The target was a heat-shock protein from Methanobacterium, possibly represented here by a single domain.

Target sequence: MAEEGNTEKIPVSPATFVYHTEDEYIMEVELPGVKKEDININVTENTFCVRAPRRNTEYNGCWVLAHDFDPDKGSAQYENGLLTIRMPLTEEREKPSREIDVM

Its binding site consisted of β-strands and nearby loops, offering hydrophobic and aromatic side chains beside a strand edge open to backbone pairing. The starting design was a minibinder of 91 residues.

Starting sequence: MLEEIEEKLEEAYEKLKKGERGIEIAEIEYGDYIVYVYLLKTESGERWLTIFIARKDNPFVQNAFEYPIKDKDLTAEEVVELILEALEKVN

The predicted pose of the binder on its target:
Amino acid sequence: MAEEGNTEKIPVSPATFVYHTEDEYIMEVELPGVKKEDININVTENTFCVRAPRRNTEYNGCWVLAHDFDPDKGSAQYENGLLTIRMPLTEEREKPSREIDVM
Amino acid sequence: MLEEIEEKLEEAYEKLKKGERGIEIAEIEYGDYIVYVYLLKTESGERWLTIFIARKDNPFVQNAFEYPIKDKDLTAEEVVELILEALEKVN
């Protein structure tokens, strides 16, 4: 007999705010009442997903952003019910200029 | 929709001055989509308009668009134009 039917969680999309600086996306996700260690963040080149269980609910959401970013360089901090994710933008590189000395 | 956005936008700018950081301006059904619009003020004092667009049948995946608000407040007409531009990008 499957016993998992009596532990259902209601999915809830957390309130989320997205903005950027010249160099980084900043995503602020409101996750009141969760444990930091229970927060799951999955990031690709243009999408971030957050999942965080809380008793009878589960915060759940994915956001597809207009600009690409580097998922290997992101960071996250959780304080006072707010998860803050910083992701460097993938940008066109300016080529470094160099003077070459004739030896 | 324009008149409703105009009213919410005026209220939202006042709330930002009082120190609230993110205020919902609109939640709009548009065809198979739901559109959520927020006015945000960052810790550095920068202001942003954020638009999230989800399909009605999958509200847990949202396309996010962010637009900086410089010195001049956005009008309701400008907000509607940005909503329509964002909707074109998800189509």

All structures and binding outcomes were predicted from interface models rather than measured. Initially, binder F60, Q62 and A64, in and just before the fourth strand, paired with the backbone of target C62 and V64. Further along that strand, E66 lay against target V18, Y19 and H20 and hydrogen-bonded to target Y25. Binder L40, T42, W48 and F52, on the second and third strands, covered target F17 through H20 and W63, while binder R21 formed a salt bridge with target E28. Each mutant was made from and compared with the working design, the best design up to that point.

## Mutant 1

With T42→V, Q62→I and E66→Y, predicted binding was much weaker than for the starting design. Threonine had touched target Y19, glutamine had rested on target W63, and glutamate had hydrogen-bonded to target Y25. All the replacements were more hydrophobic, but the mutant could not be placed reliably, so their contacts were unknown.

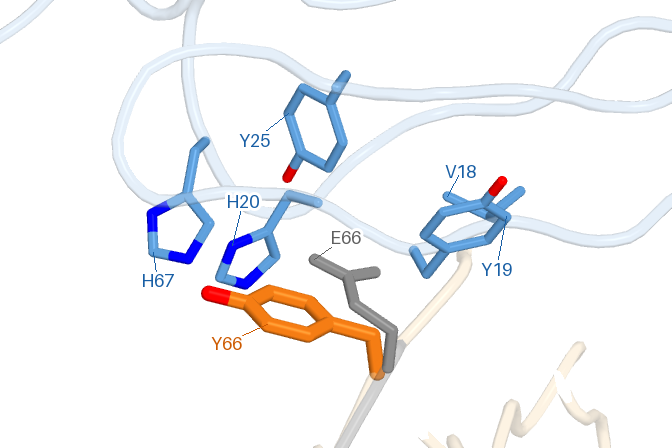
E66→Y is laid onto the starting pose, with the old side chain gray, the new one orange, and target V18, Y19, H20 and Y25 blue. Here and below, any dashes link polar atoms that lie close in one sampled model; the text counts only contacts that most of the models share.

## Mutant 2

G22→M, T50→I and E66→Q were predicted to weaken binding greatly. Binder G22, in a loop, had only grazed target F17, as T50 on the third strand had grazed target V18. The mutations added nonpolar bulk at both places and removed the charge at position 66. No dependable complex emerged to show which mattered.

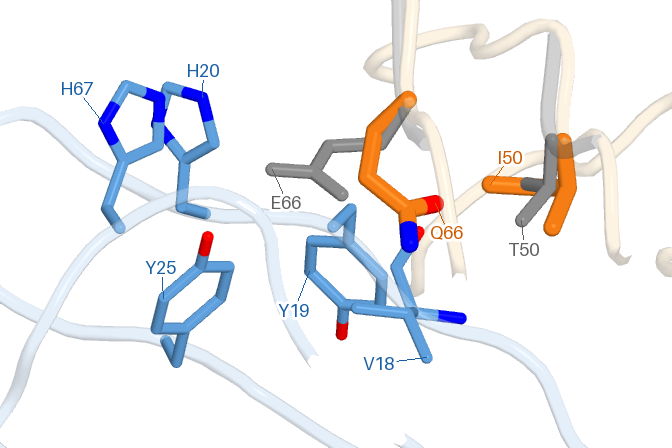
E66→Q and T50→I are overlaid on the starting pose beside target V18, Y19, H20 and Y25.

## Mutant 3

The mutant carrying Y38→V, V61→F and E66→H was far less likely to bind, by the model. It lost a second-strand ring that had brushed target F17, enlarged the side chain against target C62, and put an imidazole where the carboxylate had met target Y25. Its placement was too uncertain for contacts to explain the result.

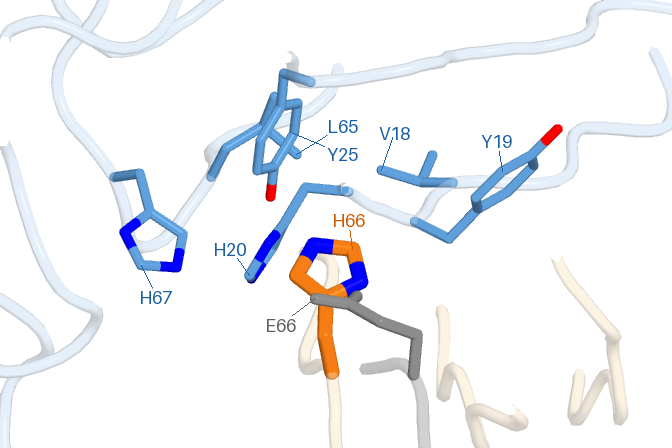
E66→H is shown with target V18, Y19, H20, Y25 and L65.

## Mutant 4

Predicted binding was much weaker with A64→V and E66→K. Alanine had sat where the binder paired with the backbone of target V64. Valine generally suits strands, but its branch may have crowded this junction, and lysine reversed the charge beside target H20. Neither explanation could be checked without a reliable pose.

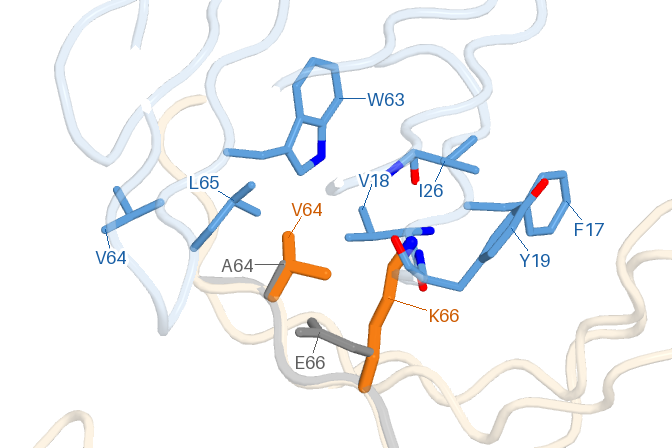
E66→K and A64→V are laid onto the starting pose near target V18, Y19, W63, V64 and L65.

## Mutant 5

Q62→D and E66→D were predicted to weaken binding sharply. Both shortened fourth-strand side chains, and the first added negative charge where glutamine had leaned on target W63. The model found no trustworthy arrangement, and the two effects could not be separated.

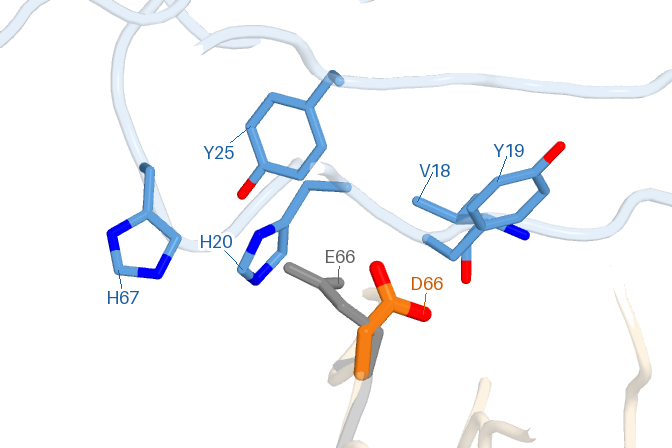
E66→D is superimposed on the starting pose with target V18, Y19, H20 and Y25.

## Mutant 6

L40→M, V61→A and E66→D together made predicted binding much weaker. The leucine against target F17 and Y19 became a more flexible methionine, the valine against target C62 shrank, and the acid at position 66 was again shortened. New contacts could not be assigned, and the starting design remained the working design.

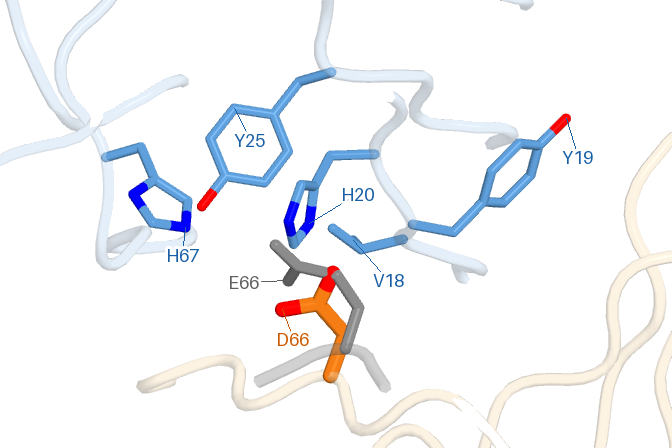
E66→D appears beside target V18, Y19, H20 and Y25.

## Mutant 7

With A12→S, L40→N and E66→D, predicted binding was much stronger. Binder D66 gave up glutamate's hydrogen bond to target Y25 and bonded instead to the backbone and side chain of target H20. Binder N40 kept leucine's contact with target F17 but not Y19, and binder T42 and W48 now reached that F17 ring too. S12, in the binder's first helix, made no lasting target contact.

Because E66→D had also appeared in mutants 5 and 6, its value apparently depended on its companions. Asparagine at position 40 may have let the sheet settle where the short carboxylate could engage target H20. All three mutations were carried forward.

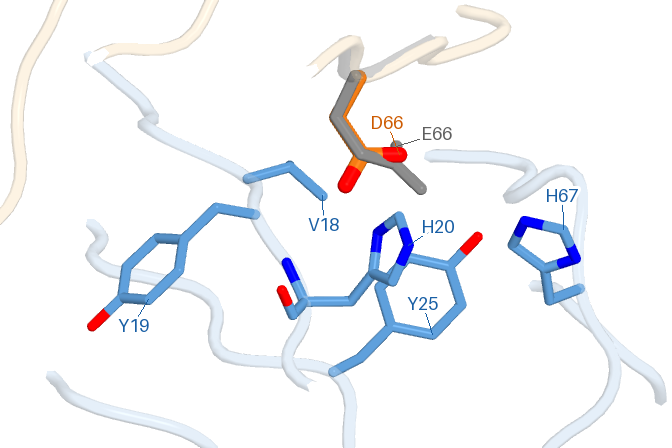
E66→D is drawn with target V18, Y19, H20, Y25 and H67.

## Mutant 8

Adding G22→N and T50→N was predicted to strengthen binding. Where threonine had only skimmed target F17 and V18, binder N50 rested against V18 and hydrogen-bonded to its backbone. Binder N22 lightly touched target A15, T16 and E30, and binder A64 gained contact with target W63. An amide satisfying a backbone polar group was a plausible source of the gain, although neither mutation was tested alone. Both entered the working design.

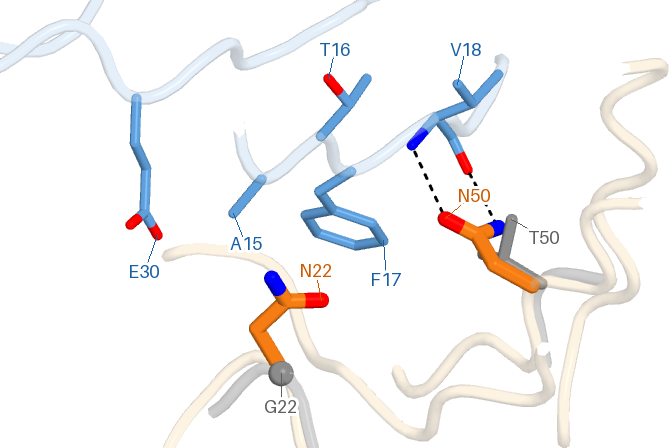
T50→N and G22→N are shown with target A15, T16, F17, V18 and E30.

## Mutant 9

N50→W, V61→Y and Q62→H left the binder far less likely to bind, by the model. Tryptophan kept the bond to the target V18 backbone and extended to target Y19, H20 and Y25. Tyrosine added target V64, and histidine hydrogen-bonded to target W63. However, the binder shifted: its T42 lost target F17, and its W48 lost target F17 and Y19. The larger rings may have made their contacts at the expense of more useful ones.

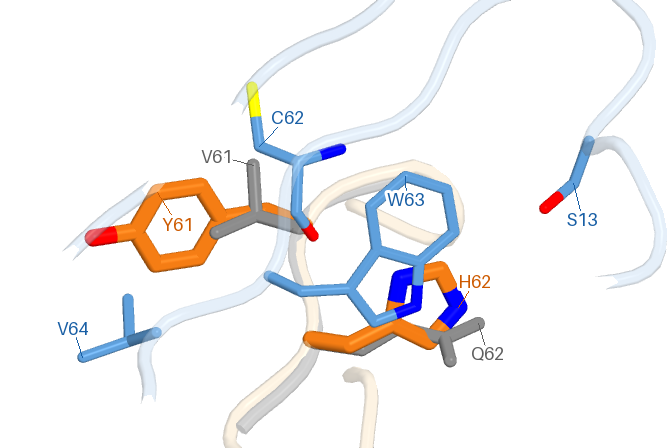
Q62→H and V61→Y appear with target S13, C62, W63 and V64.

## Mutant 10

Predicted binding was weaker after N50→T and F60→P. Threonine held the hydrogen bond to the target V18 backbone but lost the packing against that residue. Proline preserved the backbone link to target C62, yet gave up the phenyl ring's contacts with target P11, V12 and S13. Since the hydrogen bonds survived, reduced packing was the likelier cause.

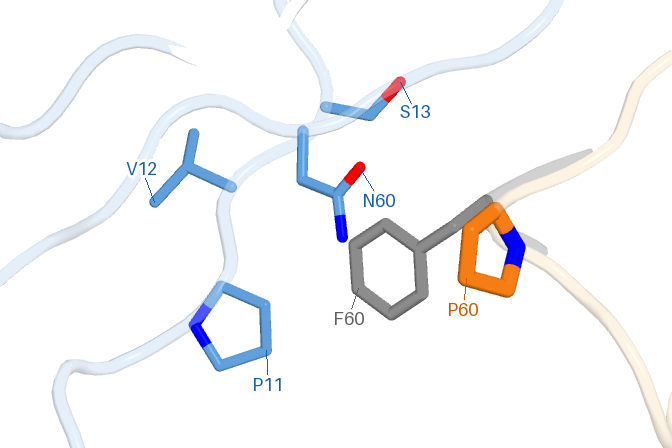
F60→P is shown beside target P11, V12, S13 and N60.

## Mutant 11

N22→D and D66→A were predicted to weaken binding greatly. The binder adopted a different pose, with its A66 near target S13, G61 and W63 and its D22 grazing target V64. Alanine could not reproduce aspartate's hydrogen bonds to target H20, which may have held the original alignment, though the new charge at position 22 could also have contributed.

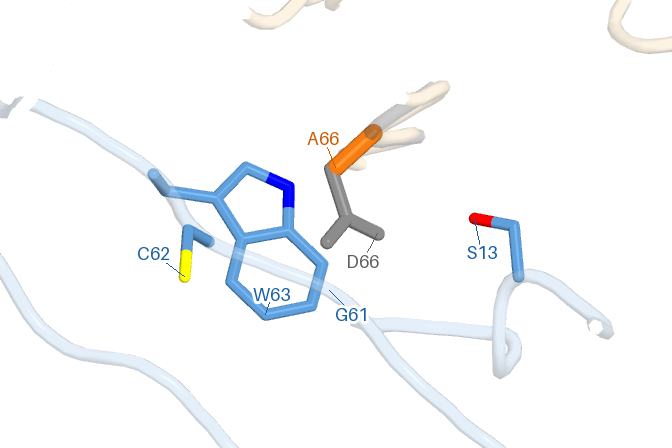
D66→A is shown with target S13, G61, C62 and W63, with the old binder laid onto the new pose.

## Mutant 12

By the model, N40→Q, V61→L and Q62→D made binding less likely. Glutamine still touched target F17 and leucine still touched target C62. Aspartate kept the strand pairing and added packing and a hydrogen bond with target W63. These contacts did not explain the decline.

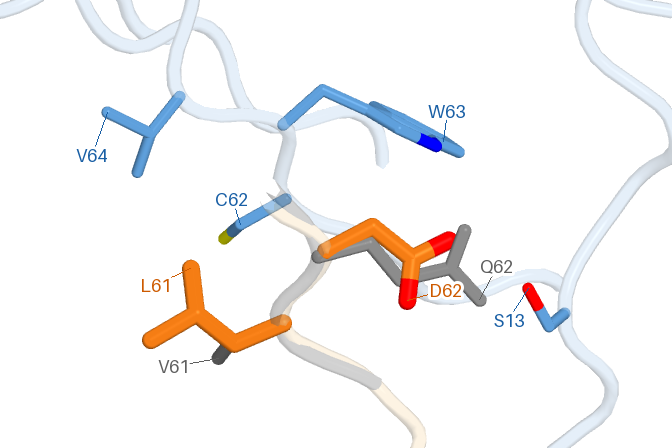
Q62→D and V61→L are drawn with target S13, C62, W63 and V64.

## Mutant 13

R21→E, A64→P and D66→N gave much weaker predicted binding. No reliable complex was obtained, but each mutation had a plausible cost. Glutamate replaced the salt bridge to target E28 with a like charge, proline lacked the backbone NH used in strand pairing opposite target V64, and asparagine removed the charge beside target H20.

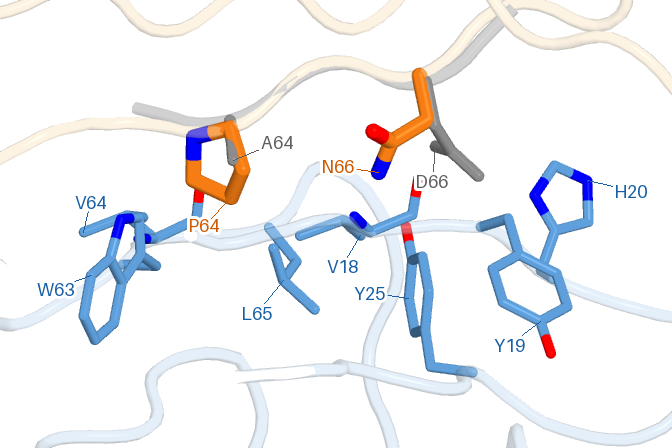
A64→P and D66→N are overlaid on the working design's pose near target Y19, H20, W63 and V64.

## Mutant 14

The combination of N50→I and F52→S was predicted to weaken binding severely. Isoleucine, with no polar side-chain group, lost the hydrogen bond to target V18, and serine lost phenylalanine's contact with target W63. The pose shifted, so that target F17 met binder N22 and Y38 instead of N40, T42 and W48. The third strand thus appeared to help position the whole sheet.

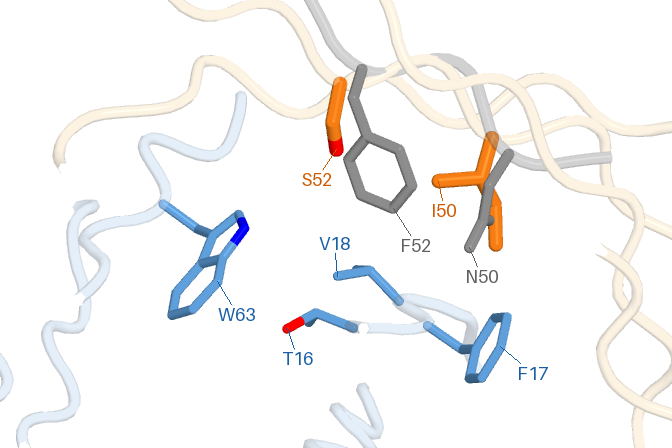
N50→I and F52→S appear with target T16, F17, V18 and W63.

## Mutant 15

With R21→E, N50→D and Q62→E, the binder was far less likely to bind, by the model. Its position was uncertain, leaving only chemical inference. Binder E21 could have repelled target E28, and a charged aspartate could not donate a hydrogen bond to the target V18 backbone as asparagine could. Binder E62 added further charge along the paired strand.

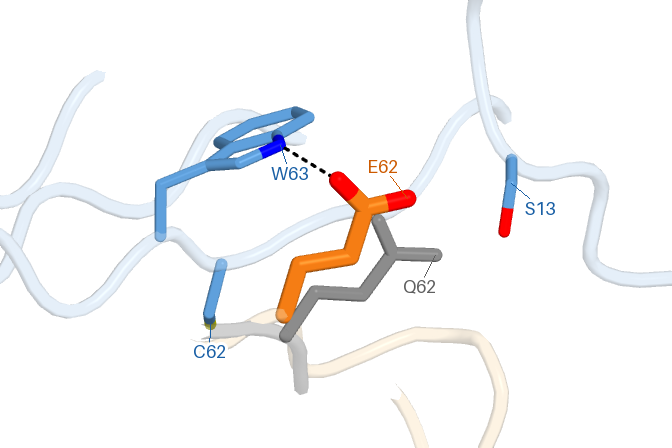
Q62→E is shown with target S13, C62 and W63.

## Mutant 16

Predicted binding became much weaker with V61→Y, A64→N and D66→Q. Strand pairing persisted, tyrosine added contact with target V64, and asparagine touched target V18 and L65 instead of W63. Glutamine still lay against target H20, but lost aspartate's hydrogen bonds to it and the contact with target Y19. The added packing apparently could not offset those losses.

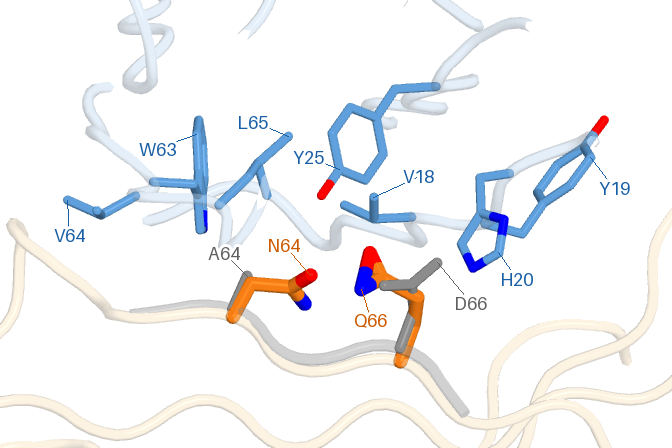
D66→Q and A64→N are drawn with target V18, Y19, H20, W63, V64 and L65.

## Mutant 17

W48→M, F60→Y and D66→N were predicted to weaken binding greatly. Methionine no longer reached target H20, and asparagine, although similar to aspartate in size, made no hydrogen bond to it. Tyrosine lost target V12. Elsewhere, binder N22 gained a bond to the target T16 backbone, but binder E43 approached the like-charged target E28. Releasing target H20 was one likely cost among several.

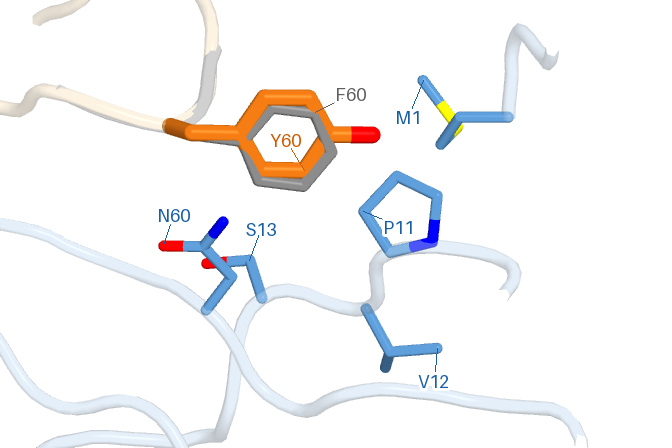
F60→Y appears beside target P11, V12, S13 and N60.

## Mutant 18

T42→W, V61→T and Q62→H resulted in weaker predicted binding. Tryptophan touched target F17 and Y19, as the smaller threonine had. Binder T61 stayed against target C62, and binder H62 kept the strand pairing while adding contact with target W63. No lost contact accounted for the result.

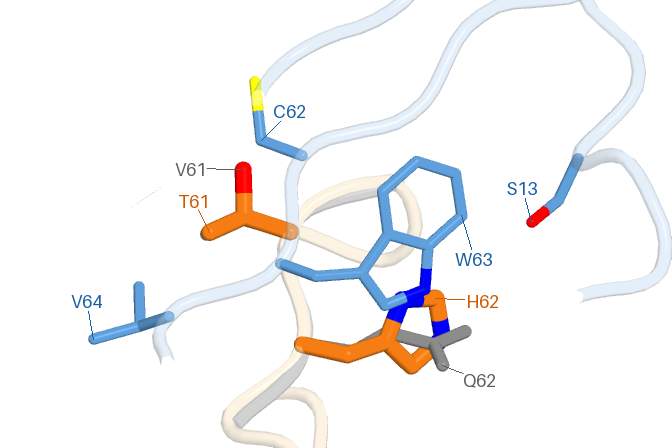
Q62→H and V61→T are shown with target S13, C62, W63 and V64.

## The final design

The best design overall was mutant 8, which carried A12→S, G22→N, L40→N, T50→N and E66→D. Its interface was modelled with confidence, and its predicted binding was much stronger than that of the starting design.

Final sequence: MLEEIEEKLEESYEKLKKGERNIEIAEIEYGDYIVYVYLNKTESGERWLNIFIARKDNPFVQNAFDYPIKDKDLTAEEVVELILEALEKVN

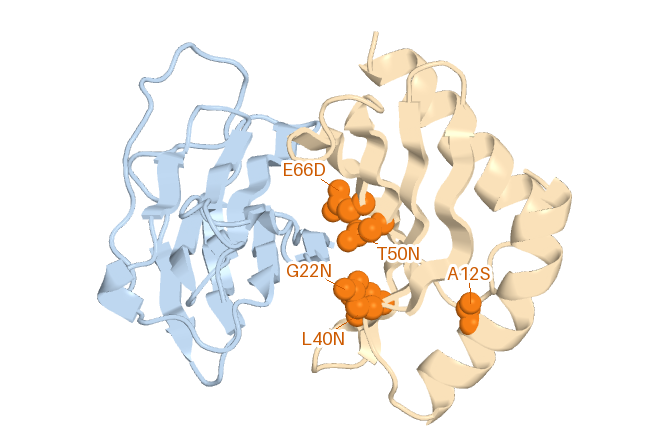
The final complex is shown with the target pale blue, the binder pale orange, and side chains that differ from the start as orange spheres.

The predictions favored a binder that paired its backbone at positions 60, 62 and 64 with target C62 and V64, keeping valine at 61, glutamine at 62 and a small alanine at 64. Aromatic side chains flanked this pairing: binder F60 against target P11 through S13, F52 against target W63, and W48, alongside T42, against target F17 and Y19. Short polar side chains completed the fit, with binder N40 beside target F17, N50 bonded to the target V18 backbone, and D66 bonded to target H20. That aspartate was favored only in designs also carrying S12 and N40. Binder R21 supplied a positive partner for target E28.

The predictions disfavored combinations that replaced the established D66, put acids at binder positions 21, 50 or 62, removed the rings at 48, 52 or 60, replaced the alanine at 64, or added bulk at 42, 50 or 61. Because every mutant contained several mutations, these preferences were inferred from groups of changes. Across them, extra contacts were no guarantee of stronger predicted binding, and the model favored short hydrogen-bonding side chains set within intact aromatic packing.